Learning from a designed binder for a bacterial immunity protein, one mutant at a time

Target, a contact-dependent growth inhibition system immunity protein from Pseudomonadota (possibly one domain of it): MQNLKEIYISNYKTFDYFVNAYFHQDWREEAKNSEAILELFLTSEDIENIRSLKKDVENIIENEDINQFFTKNVRYFDPKYDFLESGIWQGVSNEAWFKFVDNKLDIFLS
Starting binder, a 74-residue minibinder: MKIIFKIKRFAALYIEIDGEEYVVYLIKSRKGKFYLRNRDFENFTEEIKKLILDFAKDFGASEEEAKKLVKKLQ

The predicted pose of the binder on its target:
Amino acid sequence: MQNLKEIYISNYKTFDYFVNAYFHQDWREEAKNSEAILELFLTSEDIENIRSLKKDVENIIENEDINQFFTKNVRYFDPKYDFLESGIWQGVSNEAWFKFVDNKLDIFLS
Amino acid sequence: MKIIFKIKRFAALYIEIDGEEYVVYLIKSRKGKFYLRNRDFENFTEEIKKLILDFAKDFGASEEEAKKLVKKLQ
Repeated sequence: MQNLKEIYISNYKTFDYFVNAYFHQDWREEAKNSEAILELFLTSEDIENIRSLKKDVENIIENEDINQFFTKNVRYFDPKYDFLESGIWQGVSNEAWFKFVDNKLDIFLS
Repeated sequence: MKIIFKIKRFAALYIEIDGEEYVVYLIKSRKGKFYLRNRDFENFTEEIKKLILDFAKDFGASEEEAKKLVKKLQ
């Protein structure tokens, strides 16, 4: 079995913070959808954390199998059901969600 | 062996004792609620539960909150 410490520390620390702290078990009490959660992140975090998330998202898109990565690492949010309105079957693929996040961060950081 | 990674309202606690590994996540929501996640590991000894309880209190949970969180590990 691979050492979980080595995997966790060497990979995507800010992405893990983002999905665990913002998409926790009851995240739907804090925002209506994932776009609103990302807005909360952008208004609540300092610029260094926002830049770090951008770097993690870029590296995930470049280096990972997006569907496998998302399923393994994101527990309480599914872009197919939570993108526009939580619980509505008018969502996007995992890849489209990552690209949406990447683009939103680009615009914010420009 | 005990290793902690923490960034703001999220912490990962890695514990290895006698060849067994435990990974738990502790989350504080924006509204101040605490959540505990484990990976798909079981058989938490009382020693491990105490370490997690103490960690939750250091992270800001009350004694009662920390006990509730640890109780859910079994």

Immunity proteins of this kind protect a bacterium from the toxins that its neighbors and kin deliver on contact. Every structure and every verdict on binding below comes from computed models; nothing here has been measured at the bench.

The site on the target is mostly helical. One stretch offers Lys5, Tyr8, Lys13, Asp16, Tyr17, Asn20 and Ala21, a mix of aromatic, charged and small side chains. Around it lie acidic residues, among them Asp26, Glu29 and Glu45, and a loop carrying Arg75. The binder lays four strands and their connecting loops against this surface. In the starting model, its Ile3, Phe5 and Ile7 on strand 1 and Phe10, Ala12 and Tyr14 on strand 2 supply mainly nonpolar contact. Its Lys8, Lys33 and Tyr35 meet acidic target residues, while its Arg37 sits near the target's Arg75. The starting design is the first parent sequence, and each mutant is compared with the parent sequence of the moment.

What happens when the binder takes the replacements Y14L on strand 2 and E21P on strand 3?
Prediction: the pair is expected to leave binding about where it was, so the parent sequence stays. Tyr14 touches the target's Leu4 and Tyr8; Leu14 keeps Leu4 but loses Tyr8. Residue 21 has only marginal contact with Leu4 in either form. Nearby, the binder's Ile4 picks up Tyr8, which may offset the loss.

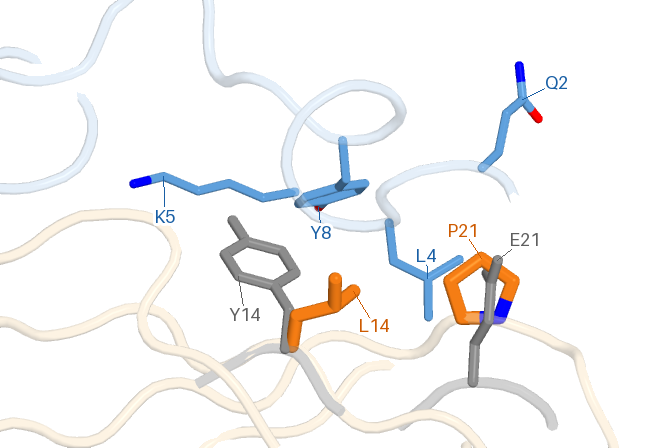
Y14L and E21P, with the old side chains in gray, the new ones in orange and the target's Gln2, Leu4, Lys5 and Tyr8 in blue. Throughout, dashed lines are the polar contacts of just the one model drawn; the text goes by what most predictions agree on, which may be fewer bonds.

Now consider I7F on strand 1, F10M on strand 2 and R39I in a loop. Does this mutant gain or lose?
Prediction: it is predicted to bind better, and all three replacements enter the parent sequence. Ile7 touches only the target's Tyr17, whereas Phe7 reaches Lys13, Tyr17 and Asn49. Met10 keeps Tyr17 but gives up the contacts Phe10 has with Asp16 and Asn20. Residue 39 has no steady contact before or after. The binder also shifts on the target, and its Lys8 trades a salt bridge with Glu45 for a hydrogen bond to the backbone of Ser44. The larger aromatic surface at position 7 is a plausible contributor, but the three changes are not separated.

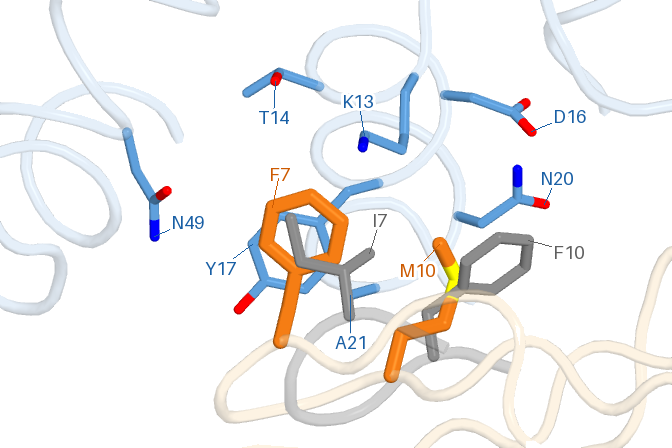
I7F and F10M beside the target's Lys13, Thr14, Asp16, Tyr17, Asn20, Ala21 and Asn49.

From this new parent sequence, F5Y on strand 1, R37E on strand 4 and F55E on the helix are made together. Is the charge reversal at position 37 welcome here?
Prediction: the mutant is favored by the calculation, and its replacements are carried forward. Arg37 hydrogen-bonds to the target's Gln25 and packs against Tyr76. Glu37 keeps the Tyr76 packing, adds a hydrogen bond to that residue and forms a salt bridge with Arg75. An acid facing a target arginine is a likely reason for the gain. Tyr5 still rests on Lys13, as Phe5 does, and residue 55 has no steady target contact, so their shares remain unknown.

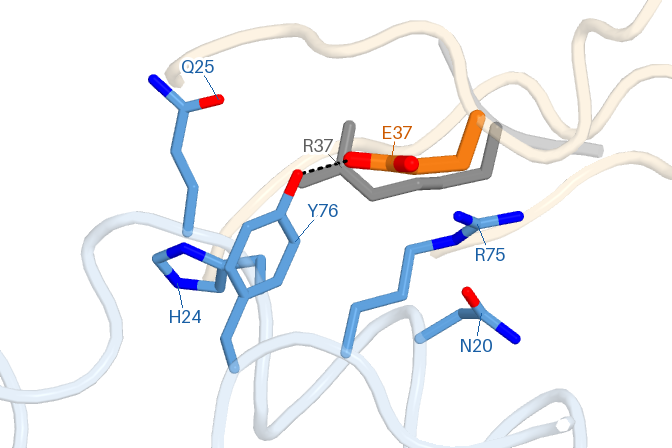
R37E near the target's Asn20, His24, Gln25, Arg75 and Tyr76.

Two positively charged binder residues face the target's acidic patch. What if R30L, in a loop, and K33H, on strand 4, replace them?
Prediction: no clear change is expected, and the parent sequence is kept. Leu30 holds on to Glu30 and Leu40 and adds Tyr22, and the hydrogen bond from the binder's own backbone at this position survives. His33 loses the salt bridge that Lys33 makes with Glu29. New hydrogen bonds to Glu30 from the binder's Ser29 and Lys31 may compensate.

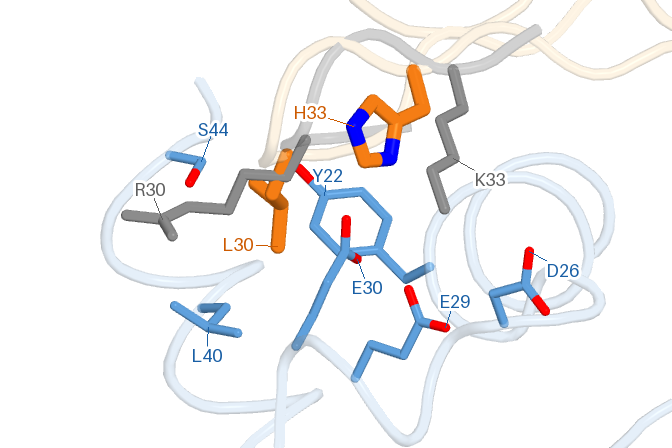
R30L and K33H near the target's Tyr22, Asp26, Glu29, Glu30, Leu40 and Ser44.

Can F7Y on strand 1, R9M in the following loop and Y25I on strand 3 be absorbed together?
Prediction: this mutant, too, is expected to bind about as well as the parent sequence, which stays in place. Tyr7 keeps the target's Tyr17 but drops Lys13 and Asn49. Met9 retains the backbone hydrogen bond to Tyr17 and packs on Tyr17, Ala21 and Tyr22, though it loses the side-chain hydrogen bond to Tyr22. Ile25 has no steady contact, whereas Tyr25 hydrogen-bonds to Asp16 and packs on Asn20. New contacts from the binder's Tyr5, Met10 and Arg30 may make up the difference.

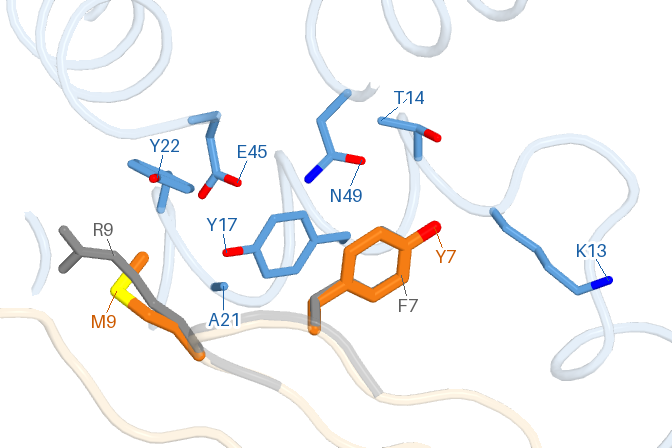
F7Y and R9M near the target's Lys13, Thr14, Tyr17, Ala21, Tyr22, Glu45 and Asn49.

The next mutant carries I27P on strand 3 and E37D on strand 4. How much can two replacements of modest size matter?
Prediction: a great deal, since the pair is expected to hurt binding severely, and the parent sequence is unchanged. Ile27 packs on the target's Asn20 and Ala21, and Glu37 bridges to Arg75 and contacts Tyr76. The mutant's model is too uncertain to say what replaces those contacts. Proline often disturbs a strand, which is a reasonable suspicion here, but the shorter acid at 37 is not tested separately.

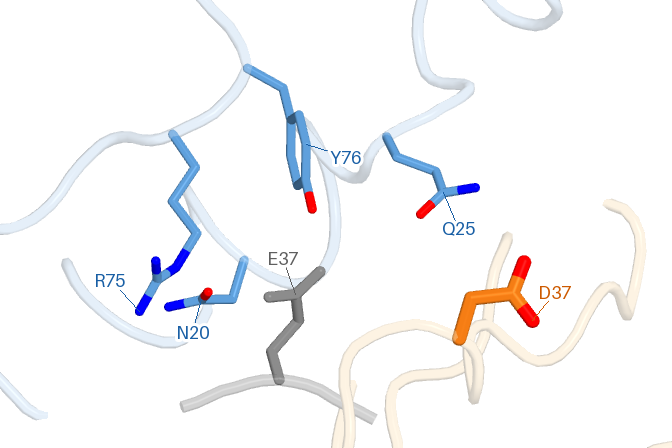
E37D laid onto the earlier design's pose, near the target's Asn20, Gln25, Arg75 and Tyr76.

If an aromatic ring suits position 7, does a bigger one suit it more? F7W arrives with V23W and Y25H, both on strand 3.
Prediction: the mutant is predicted to bind worse and is set aside. Trp7 keeps every contact of Phe7 and adds the target's Thr14. Trp23 gains Tyr8, a residue Val23 does not reach. His25, however, swaps the hydrogen bond to Asp16 and the packing on Asn20 for contact with Tyr8. Bulk crowding the sheet is one possible cause, but the contact list, with its several gains, does not explain the decline.

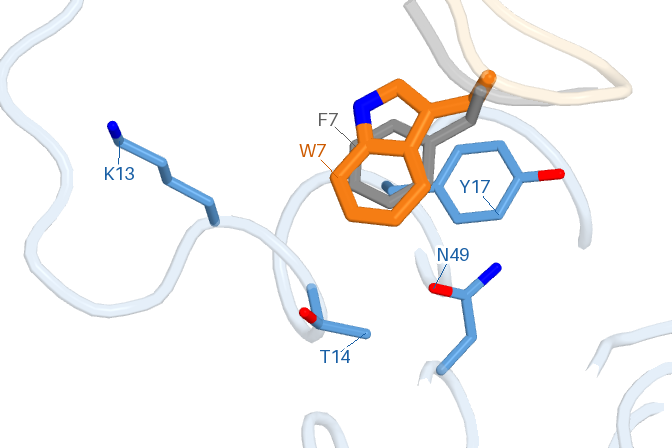
F7W near the target's Lys13, Thr14, Tyr17 and Asn49.

What do polar side chains do at the middle of the interface? This mutant has R9Q in a loop, I27Q on strand 3 and N38E in another loop.
Prediction: the combination is disfavored by the calculation, so nothing is carried forward. Gln9 keeps its hydrogen bonds to the target's Tyr17 and Tyr22 but no longer packs on Tyr22. Gln27 has only marginal contact with Asn20, Ala21 and His24, where Ile27 packs on the first two. Asn38 has little contact to lose. Replacing a nonpolar side chain with a polar one at 27 may be costly, though the three effects are mixed.

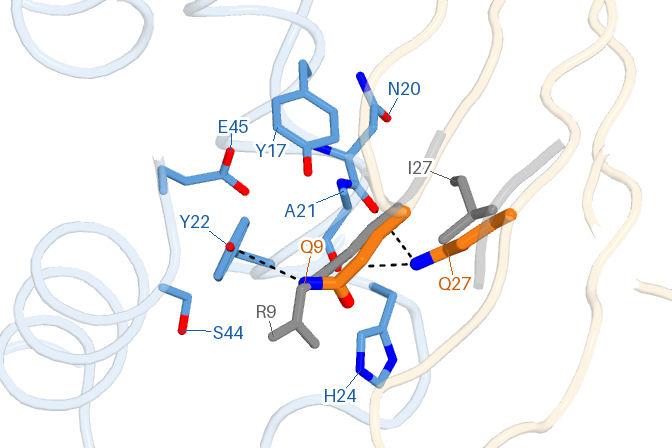
R9Q and I27Q near the target's Tyr17, Asn20, Ala21, Tyr22, His24, Ser44 and Glu45.

Suppose E37R restores the arginine at position 37 while R9N shortens the side chain at position 9. Which way does the balance tip?
Prediction: toward weaker binding, as the mutant is predicted to do worse than the parent sequence, which remains. Arg37 again sits near the target's Arg75, like charge beside like charge, in place of the salt bridge from Glu37. It does gain a hydrogen bond to Asn20. Asn9 keeps Tyr17 but loses Tyr22. The charge clash is a likely factor, yet R9N and a shift of the binder accompany it.

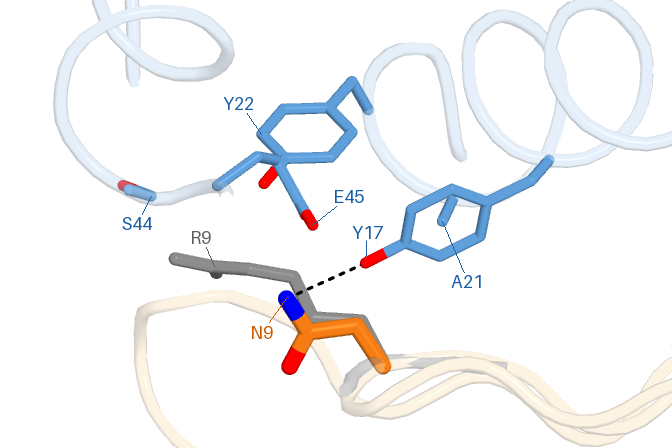
R9N near the target's Tyr17, Ala21, Tyr22, Ser44 and Glu45.

Position 7 has been aromatic in recent parents. Can it be a long, charged side chain instead? F7R is combined with Y14L on strand 2.
Prediction: the mutant is expected to help binding, and both replacements join the parent sequence. Arg7 packs on the target's Lys13, Thr14 and Tyr17 and hydrogen-bonds to Thr14, giving up Asn49. Leu14 touches Glu6, whereas Tyr14 has no steady contact in this parent. The binder's Tyr5 gains Ile9 and hydrogen bonds to Asp16 and the backbone of Tyr17. Arginine's long chain can pack and hydrogen-bond at once, which may suit this spot, but Y14L could share the credit.

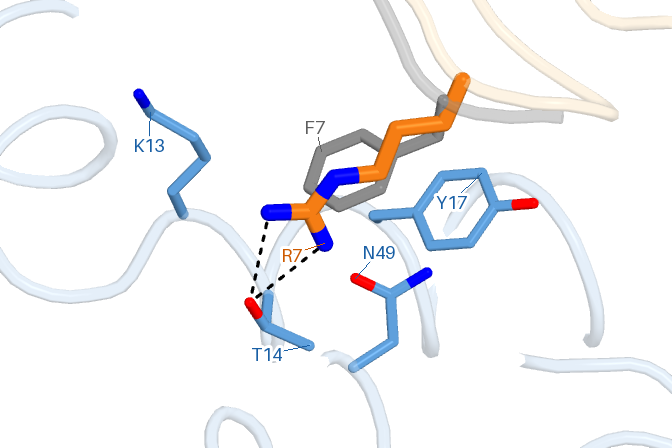
F7R near the target's Lys13, Thr14, Tyr17 and Asn49.

With that parent sequence in place, how do Y25Q and S29P on strand 3 fare together with N38S in a loop?
Prediction: very poorly, for the mutant is strongly disfavored by the calculation and is dropped. Gln25 keeps the hydrogen bond to the target's Asp16 but loses the packing of Tyr25 on Ile9, Asp16 and Asn20. Pro29 still touches His24. Ser38 lacks the marginal contacts of Asn38. Losing the aromatic surface at 25 may matter, and so may a proline within a strand; the mutant cannot tell them apart.

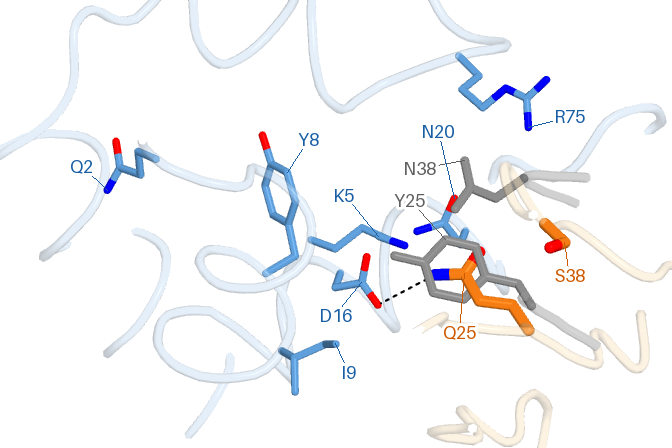
Y25Q and N38S near the target's Gln2, Lys5, Tyr8, Ile9, Asp16, Asn20 and Arg75.

Are long, positively charged side chains needed in the loops? R9N and K31S shorten two of them.
Prediction: apparently not strictly, because the mutant is expected to match the parent sequence without displacing it. Arg9 packs on the target's Tyr17 and Tyr22 and hydrogen-bonds to Tyr22 and Ser44; Asn9 keeps only Tyr17, now with a side-chain hydrogen bond. Ser31 exchanges the side-chain bond of Lys31 to the backbone of Glu29 for a backbone bond to Glu30. These substitute hydrogen bonds may cushion the loss.

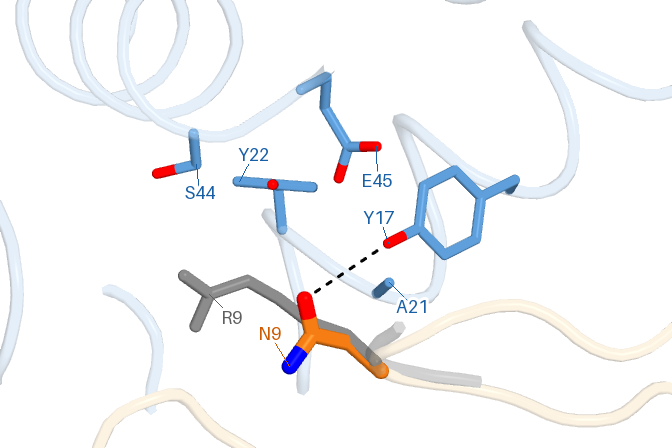
R9N near the target's Tyr17, Ala21, Tyr22, Ser44 and Glu45, in the mutant that also has K31S.

Does adding I48A, on the helix, to R9N and K31S alter the picture?
Prediction: binding is again expected to be much the same, and the parent sequence stands. Residue 48 has no steady target contact in either form. Asn9 keeps Tyr17 through both backbone and side chain, while Ser31 has only slight contact with Glu30. The binder's Arg7 loses its hydrogen bond to Thr14 and lies close to the like-charged Lys13. Why these losses cost so little is not evident from the contacts.

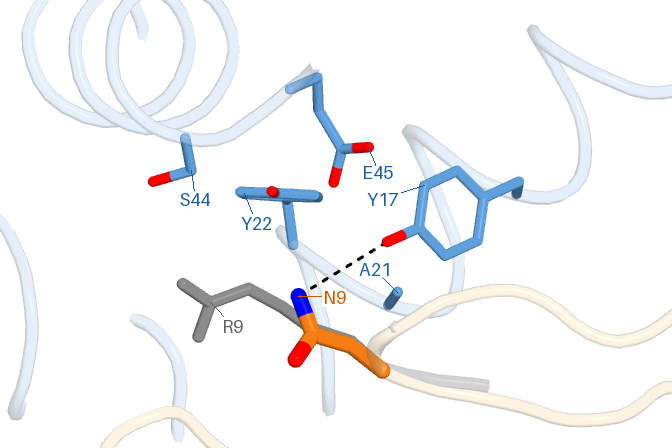
R9N near the target's Tyr17, Ala21, Tyr22, Ser44 and Glu45, in the mutant that also has K31S and I48A.

Now R9N comes with N43Y, a loop replacement away from the target. Is a distant tyrosine harmless?
Prediction: not in this company, as the mutant is predicted to diminish binding and is not kept. Asn9 again holds Tyr17 and lacks Tyr22 and Ser44, much as in the mutants before it. Residue 43 has no steady target contact with either side chain. Any effect of Tyr43 would therefore be indirect, and the contacts do not show what it is.

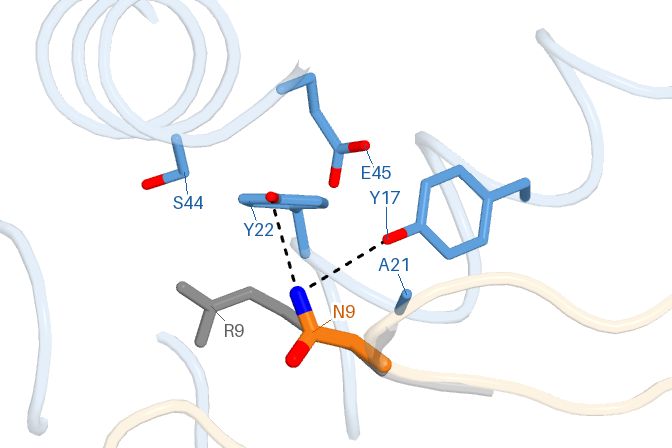
R9N near the target's Tyr17, Ala21, Tyr22, Ser44 and Glu45, in the mutant that also has N43Y.

How much is one hydroxyl group worth? Y5F removes it on strand 1, and E21K reverses a charge on strand 3.
Prediction: the mutant is expected to hurt binding, so the parent sequence holds. Tyr5 packs on the target's Ile9, Lys13 and Tyr17 and hydrogen-bonds to Asp16 and the backbone of Tyr17. Phe5 keeps only Lys13. Glu21 lies near the like-charged Glu6, and Lys21 ends that clash without forming a steady contact. The lost hydrogen bonds at 5 are the likelier cause, although E21K is not excluded.

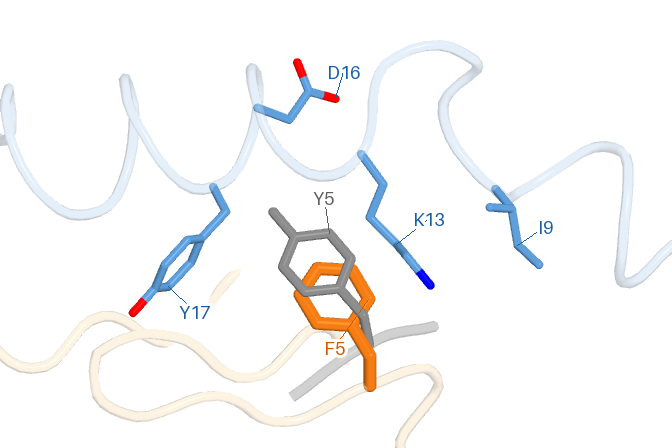
Y5F near the target's Ile9, Lys13, Asp16 and Tyr17.

Would a tyrosine at position 10, on strand 2, improve on methionine? M10Y is paired with R30K, which keeps the positive charge in its loop.
Prediction: no, the mutant is predicted to bind far worse and is rejected. Met10 packs on the target's Tyr17, Asn20 and Ala21; Tyr10 loses Ala21. Lys30 keeps Glu30 but not Leu40. The binder's Tyr5 also loses Ile9 and its hydrogen bond to Asp16. A rigid ring may fit less easily than flexible methionine, but R30K is present too.

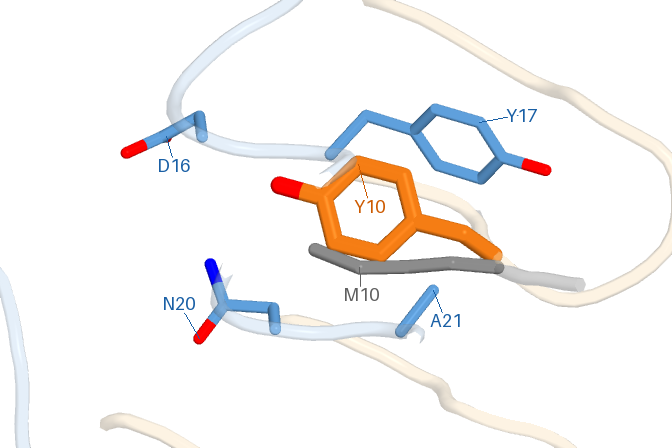
M10Y near the target's Asp16, Tyr17, Asn20 and Ala21.

What if acids enter the loops, with R9E and K31D, while R7F brings the ring back to strand 1?
Prediction: the calculation strongly disfavors this mutant, and the parent sequence is retained. Glu9 keeps packing on the target's Tyr17 but loses its hydrogen bonds to Tyr17, Tyr22 and Ser44. Asp31 lies close to Glu29 and Glu30, where like charges repel. Phe7 gains Asn49 but loses Lys13 and the hydrogen bond to Thr14. Acid facing acid is a sensible suspect, with the individual shares unresolved.

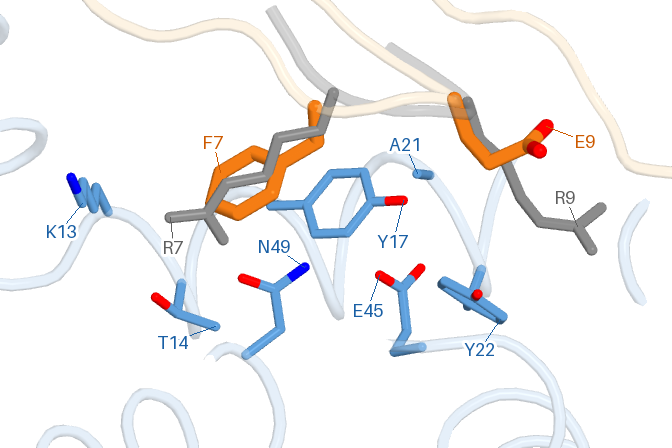
R7F and R9E near the target's Lys13, Thr14, Tyr17, Ala21, Tyr22, Glu45 and Asn49.

Finally, does one extra carbon help at position 23? V23I on strand 3 is joined by Y5F and K31S.
Prediction: the mutant is expected to bind worse, leaving the parent sequence as it is. Ile23 packs on the target's Ile7 and Tyr8 instead of Lys5 and Ile9, so it moves its contact rather than simply adding to it. Phe5 has no steady contact at all, and Ser31 has very little. The loss of Tyr5's hydrogen bonds is again a likely part of the decline, but V23I is not tested alone.

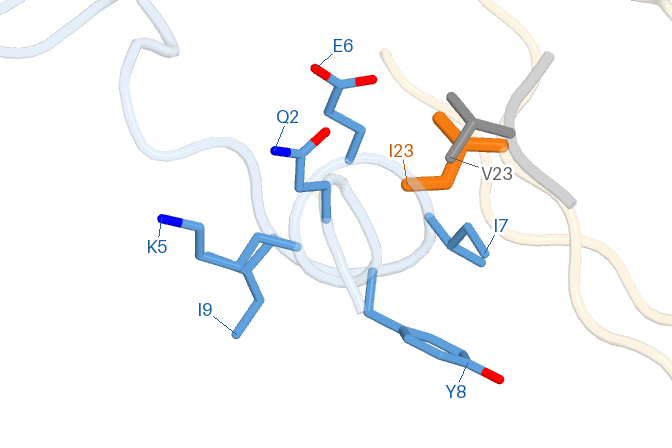
V23I near the target's Gln2, Lys5, Glu6, Ile7, Tyr8 and Ile9.

The best design overall is therefore the mutant that brought in F7R and Y14L, on top of F5Y, F10M, R37E, R39I and F55E. It is predicted to bind far better than the starting design.

Final binder: MKIIYKRKRMAALLIEIDGEEYVVYLIKSRKGKFYLENIDFENFTEEIKKLILDEAKDFGASEEEAKKLVKKLQ

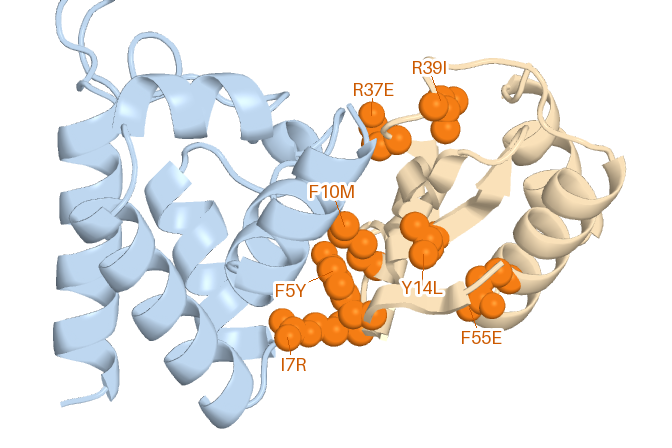
The whole final complex, with the target in pale blue, the binder in pale orange and the side chains that differ from the start as orange spheres.

What does this target want from a binder? The predictions favor a tyrosine at position 5, which packs near Ile9, Lys13 and Tyr17 and hydrogen-bonds to Asp16; both mutants that return to phenylalanine are predicted to be worse, each with other changes. At position 7 they favor a long side chain that can pack and hydrogen-bond, with arginine the best seen, while at position 10 they favor flexible methionine over an aromatic ring. Position 37 wants glutamate opposite Arg75; arginine there is disfavored, and aspartate appears only in a failed pair.

On strand 3, nonpolar isoleucine at 27 and valine at 23 look worth keeping. Tyrosine at 25 makes good contacts, though isoleucine is tolerated there in one combination. The loops are more forgiving: position 9 accepts methionine, and asparagine in some combinations, and position 31 accepts serine in two. The things to avoid are acids facing the target's Glu29 and Glu30, positive charge beside Arg75, and, more tentatively, proline in strand 3. Most of these replacements were tested in groups, so each lesson is best treated as a lead to test alone.